Designing a minibinder against an inositol monophosphatase family protein

The target is an inositol monophosphatase family protein from Sphingomonadales.

Target sequence: MTDDDLARVVALEAGQLLQRIRAAGDCSGKALGDRGDHDANLLILDRLRAARPDDFILSEESVDDRARCAARRVWIVDPLDGTREYAGGSDEWAVHIGLAIDGRPAVGAVAVPALARVFTTDDVAAAPPPLPAPLRVVV

Starting binder sequence: EVELLRRLLRRILREVDELEEGDDDKELEFWVLSFSFLPIVLHEIDRSEEEETEEVRFDRELAEASEGVEDPREFRRIVRRFMRRR

Predicted starting complex, target first:
Amino acid sequence: MTDDDLARVVALEAGQLLQRIRAAGDCSGKALGDRGDHDANLLILDRLRAARPDDFILSEESVDDRARCAARRVWIVDPLDGTREYAGGSDEWAVHIGLAIDGRPAVGAVAVPALARVFTTDDVAAAPPPLPAPLRVVV
Amino acid sequence: EVELLRRLLRRILREVDELEEGDDDKELEFWVLSFSFLPIVLHEIDRSEEEETEEVRFDRELAEASEGVEDPREFRRIVRRFMRRR
Repeated sequence: MTDDDLARVVALEAGQLLQRIRAAGDCSGKALGDRGDHDANLLILDRLRAARPDDFILSEESVDDRARCAARRVWIVDPLDGTREYAGGSDEWAVHIGLAIDGRPAVGAVAVPALARVFTTDDVAAAPPPLPAPLRVVV
Repeated sequence: EVELLRRLLRRILREVDELEEGDDDKELEFWVLSFSFLPIVLHEIDRSEEEETEEVRFDRELAEASEGVEDPREFRRIVRRFMRRR
């Protein structure tokens, strides 16, 4: 499983979890946003740790860790971008998972459940040939 | 579809603009996420054949300015410059 595939699958799973939590209706308001953010974070960490046990993971629940400064591969997790929007029933929220290698961005996945899509940097790079036009850039 | 993606992108960029100086973990986080998401948004704009609006030009210019970025602090400075021009 490539880093891109992993990011895509985990972002998809987290987005689906968030949809289920909100649809269940067990909580509302700030509590819903906090529950979604917390549960999505745990799911993502569990999946990334299982698939990449040697990689460092930076998430909003992580304490500053000196190991990050030495880590070559760092996963960046925003489990719920748009917590207030999510809690309010809005569609304007997403799950972001990125990977930095040697301190530079290398991989990204964005799950947008309202669009029923997960977007990845690999998709941009592997997109069908651009429209017939000179010097068209995929990215 | 593109409008939702653009709104999500703008929220991330606004968070970058609001970062306190010296929050290195947040600077790295938003650099990685923005750098990944910006090309995705531009790709979807191109697929949608959307007209070159001021907002599309802003996104393209930001992506262009960010190509040579070597660290999260430089990225934050670039985003702040772009966001404050508005």

All structures and binding effects described here are computed predictions rather than measurements.

Round 1. L8V+L33D+F37I ranks far worse than the starting design, which remains the current lead. Binder L8 originally lies against target E92, W93, A94 and V112, while binder L33 and F37 cover target I76, H96 and V110. The variant cannot be placed reliably. Smaller side chains and a buried charge could both harm this largely nonpolar interface.

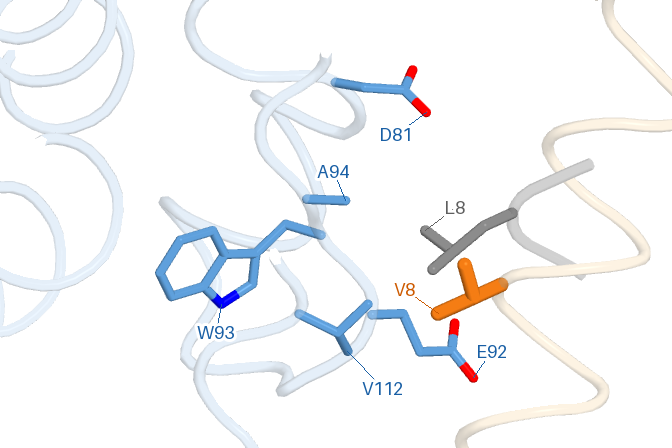
L8V near target E92, W93, A94 and V112, with the old side chain gray, the new one orange and target residues blue. Throughout, dashed lines are the polar contacts of just the one model drawn; the discussion ignores those that don't recur across predictions.

Round 2. L8F+F35I+E70Q is predicted to impair binding. Each changed residue keeps its partners, but binder L5 leaves target L115, and binder R11 loses its hydrogen bond to the backbone of target E92. The bulkier F8 may nudge the first helix, although the changes cannot be judged separately.

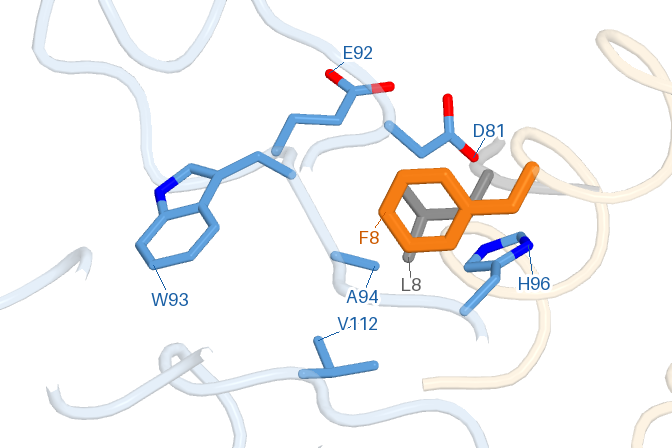
L8F among target E92, W93, A94 and V112.

Round 3. K26R leaves the ranking about the same and is not kept. The lysine, on the binder's second helix, has no stable target partner, and arginine only grazes target E60. Exchanging positive side chains at the margin seems to matter little.

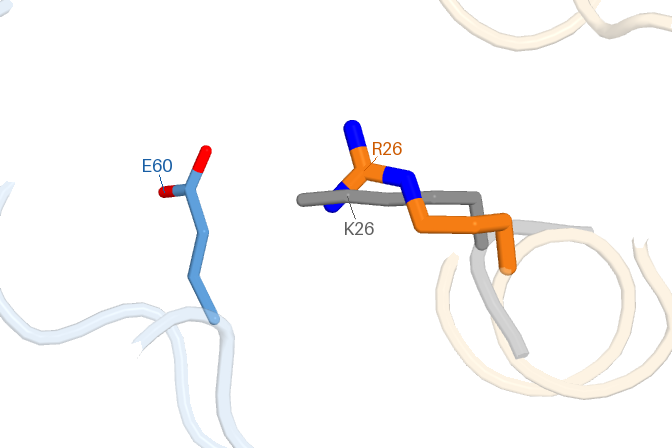
K26R beside target E60.

Round 4. L33E is far less likely to bind, by the model. The leucine rests on I76 and H96 in the target's strands, whereas the glutamate variant finds no dependable placement. Burying a carboxylate probably costs too much, which also fits the aspartate in round 1.

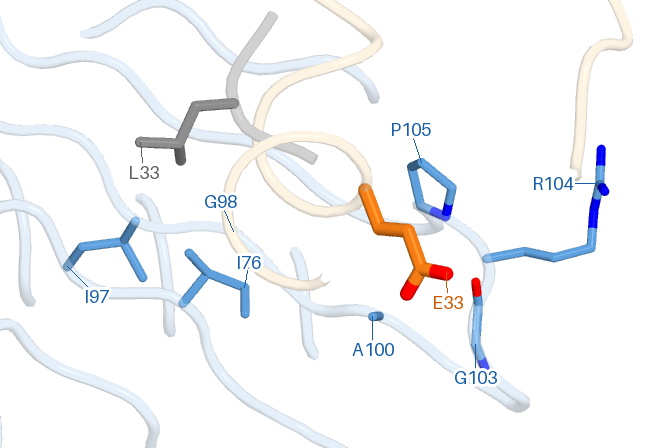
L33E laid onto the earlier design's pose, near target I76, G98 and P105.

Round 5. I40Y comes out behind in the prediction. Isoleucine fits against target F119, T120 and V124. Tyrosine adds a hydrogen bond to target R117 but gives up T120, and binder E44 loses contact with target F119. The larger ring appears to disturb more packing than its hydrogen bond repays.

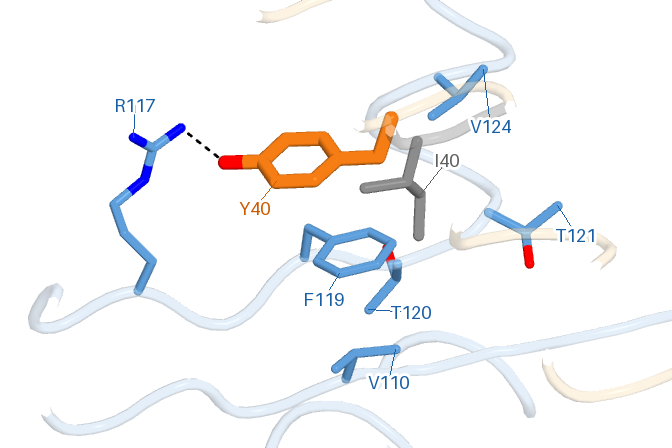
I40Y with target R117, F119, T120 and V124.

Round 6. E44R ranks lower. Glutamate forms a salt bridge with target R117 and leans on F119. Arginine instead hydrogen-bonds to the backbone of target D123 and V124, and the binder shifts, losing contacts at its own E1 and D25. Placing a positive charge beside target R117 plausibly drives the move.

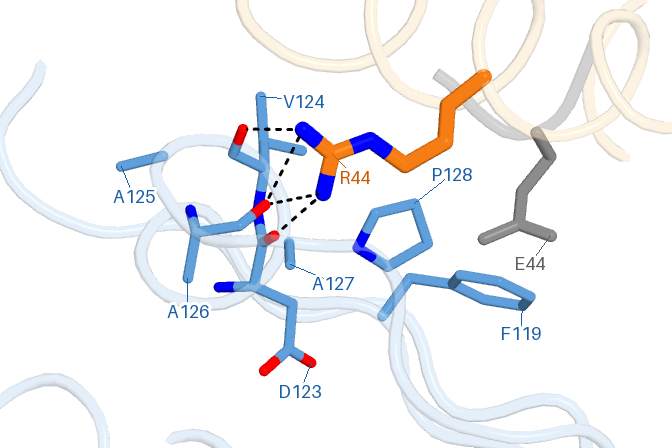
E44R with target F119, D123 and V124.

Round 7. D24A+F35Q+E44F comes out roughly level and is set aside. Binder F44 trades the salt bridge for packing against target R117 and keeps F119. Binder Q35 still meets target P105, and A24 gives up only a glancing contact with target R68. The effects may be small or may cancel.

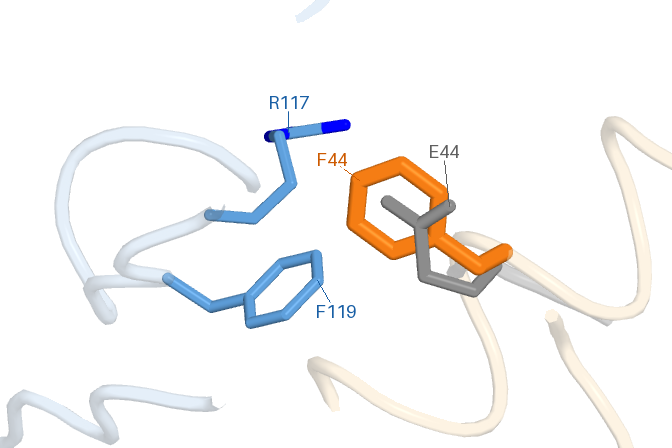
E44F beside target R117 and F119.

Round 8. D25V makes no clear difference to the ranking, so the current lead stands. Aspartate pairs with target R68 but also sits near the negative D64. Valine keeps contact with target L58 and meets R66. Losing an attraction and a repulsion together may be an even trade.

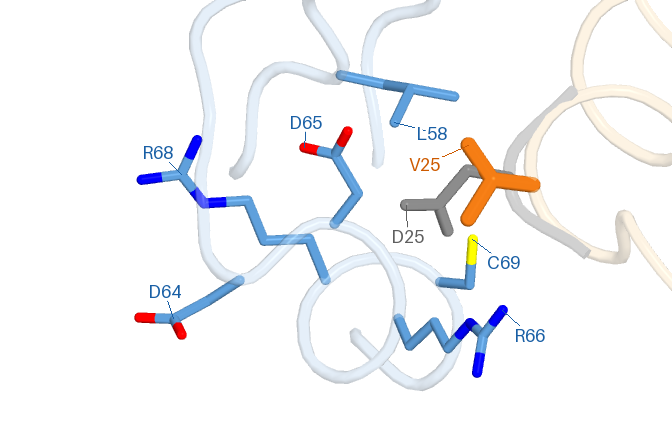
D25V near target L58, D64, R66 and R68.

Round 9. With E70D, predicted binding is essentially unchanged, and the change is dropped. This binder loop residue only brushes target R104, so the shorter aspartate presumably has little to lose by falling out of reach.

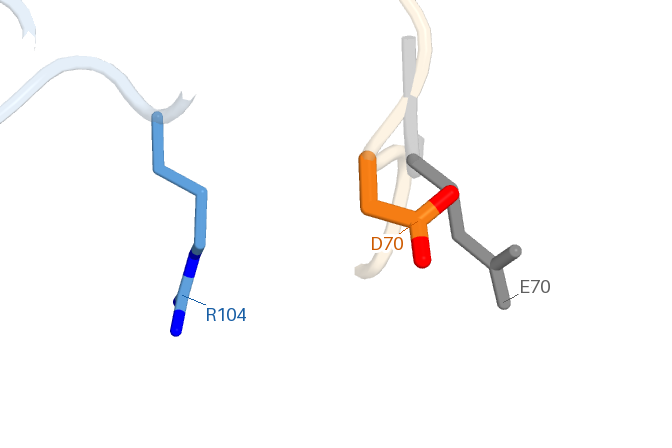
E70D near target R104.

Round 10. E29D+S36R+V69M is less likely to bind, by the model. Shortening binder E29 removes a like-charge approach to target D78, but also its packing on I76. Binder R36 reaches target P105, while M69 has no lasting partner. Binder L28 also leaves target I76, and binder D25 leaves target L58. Thinner coverage of these strands may explain the decline, with no single change identifiable as the cause.

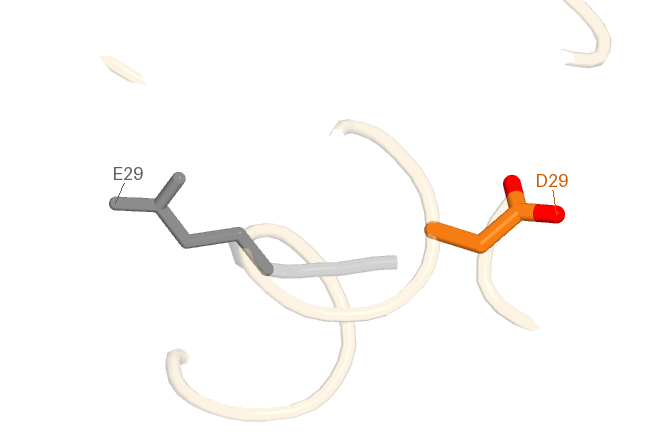
E29D, with the old binder laid onto the new pose and no target residue close enough to draw.

Round 11. L28F is predicted to improve binding and becomes the current lead. Leucine touches only target I76, whereas phenylalanine also reaches V74, A100 and G103. The broader ring seems to fill a nonpolar patch that leucine leaves partly uncovered, outweighing a lost salt bridge between binder E1 and target R117.

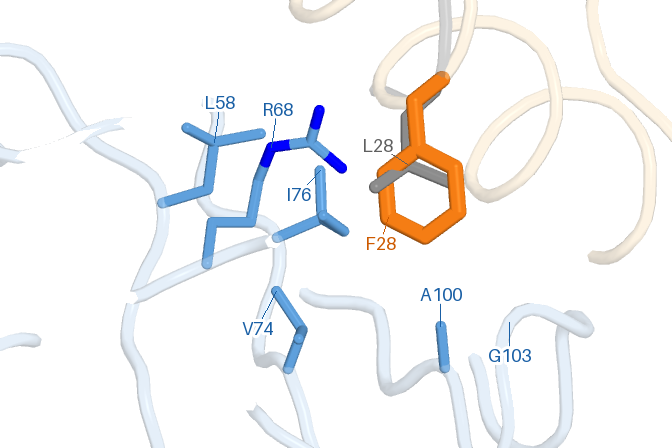
L28F with target V74, I76, A100 and G103.

Round 12. L5F ranks worse than the current lead, which now carries F28. The ring keeps leucine's contacts with target L115 and F119 and adds V112. Other contacts come and go: binder K26 pairs with target E60, but binder E1 leaves target L115 and binder D25 leaves target L58. Extra bulk here may alter how the helices sit.

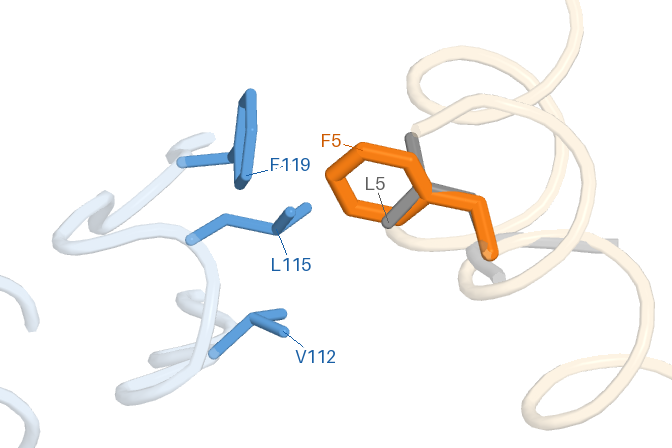
L5F beside target V112, L115 and F119.

Round 13. D25V, now alongside F28, ranks about even with the current lead and is not adopted. Valine exchanges contacts with target L58 and R68 for one with C69. As in round 8, the salt bridge to R68 looks dispensable.

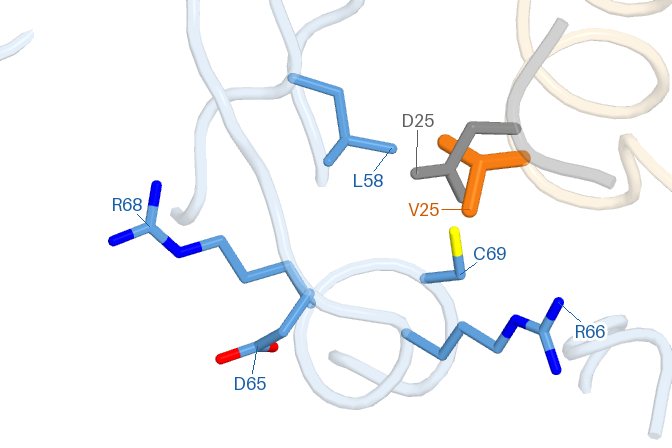
D25V near target L58, R68 and C69.

Round 14. E44F on its own comes out behind in the prediction. Contact with target F119 survives, but the salt bridge to R117 is gone. Unlike in round 7, the ring does not settle against R117, which may explain why the loss shows here.

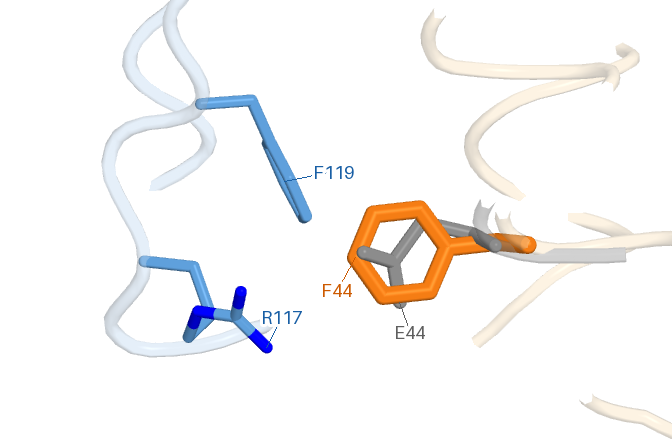
E44F with target R117 and F119.

Round 15. E15R+D25V+K26R ranks higher, and all three changes join F28 in the current lead. Binder E15 has no stable partner, whereas R15 forms salt bridges with target D78 and D81. Binder V25 keeps target L58 but loses R68, and binder R26 makes no lasting contact. Binder I12 and I40 also gain packing on target D81 and T121, respectively. Since D25V and K26R are each neutral in earlier rounds, matching the acidic patch is a plausible explanation, but E15R is never tested alone.

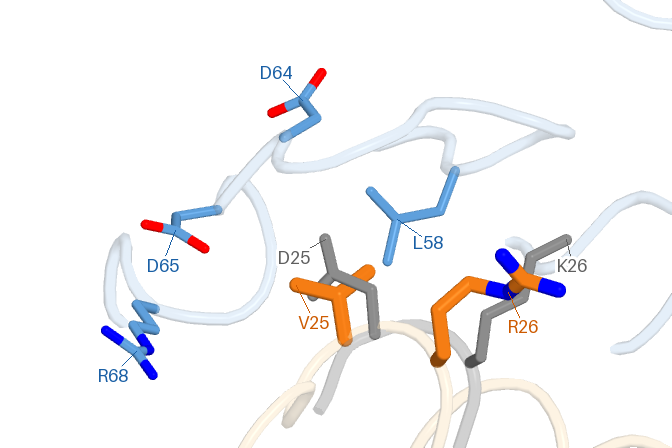
D25V+K26R near target L58, D64, D65 and R68.

Round 16. L4Y+L8H+R47E is predicted to impair binding severely. Both binder leucines lie against target V112, and L4 also against L115. Their replacements lose these contacts, the binder shifts, and its R11 no longer pairs with target E92. R47E removes a like-charge approach to target R117. More polar rings probably suit this nonpolar surface poorly, although the individual effects are unresolved.

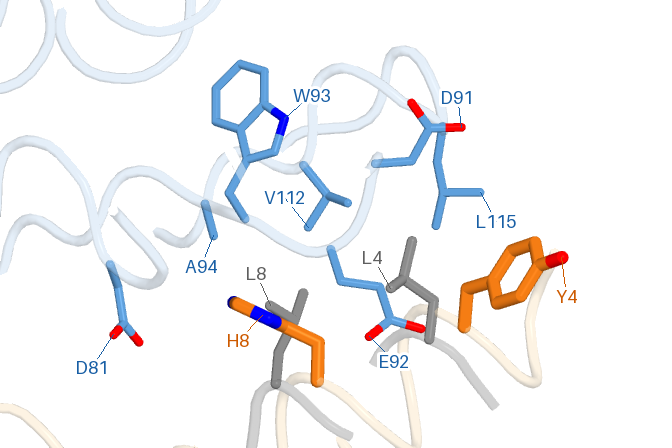
L4Y+L8H near target E92, W93, A94, V112 and L115.

The best design overall is that of round 15, which carries E15R+D25V+K26R+L28F. It ranks far better than the start, and its interface is predicted with confidence.

Final binder sequence: EVELLRRLLRRILRRVDELEEGDDVREFEFWVLSFSFLPIVLHEIDRSEEEETEEVRFDRELAEASEGVEDPREFRRIVRRFMRRR

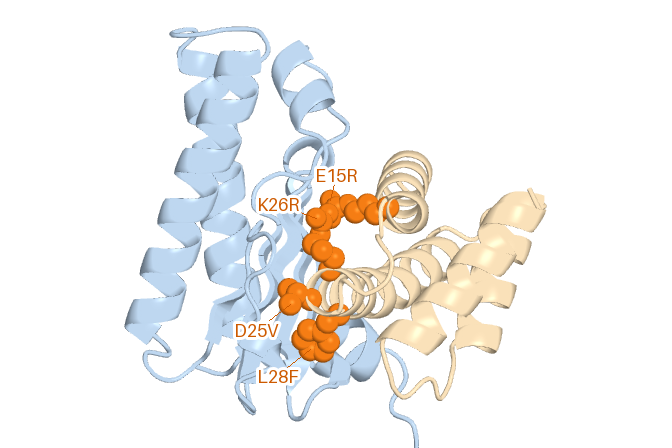
The final complex, with the target pale blue, the binder pale orange and side chains that differ from the start as orange spheres.

Against this target, the predictions favor a nonpolar core bordered by matched charges. On the binder's second helix, the core is an aromatic F28 with V32, L33 and F37, covering the target's strands around I76 and H96. Binder W31 and F35 rest on target P105, and binder I40 on target F119 and V124. On the first helix, leucines at 4, 5 and 8 suit the surface around target V112 and L115. At the border, the favored design sets arginines at 7, 11 and 15 against the target's acidic D78, D81, E85 and E92, and glutamate at 44 against target R117. Binder positions 25, 26 and 70 tolerate the single changes tried.

The predictions most clearly disfavor a negative charge at binder position 33. They also argue against larger rings at 5 and 40, replacing E44 on its own, and combinations that disturb L4 and L8. Added bulk appears to help where it reaches uncovered nonpolar surface while leaving neighboring packing intact.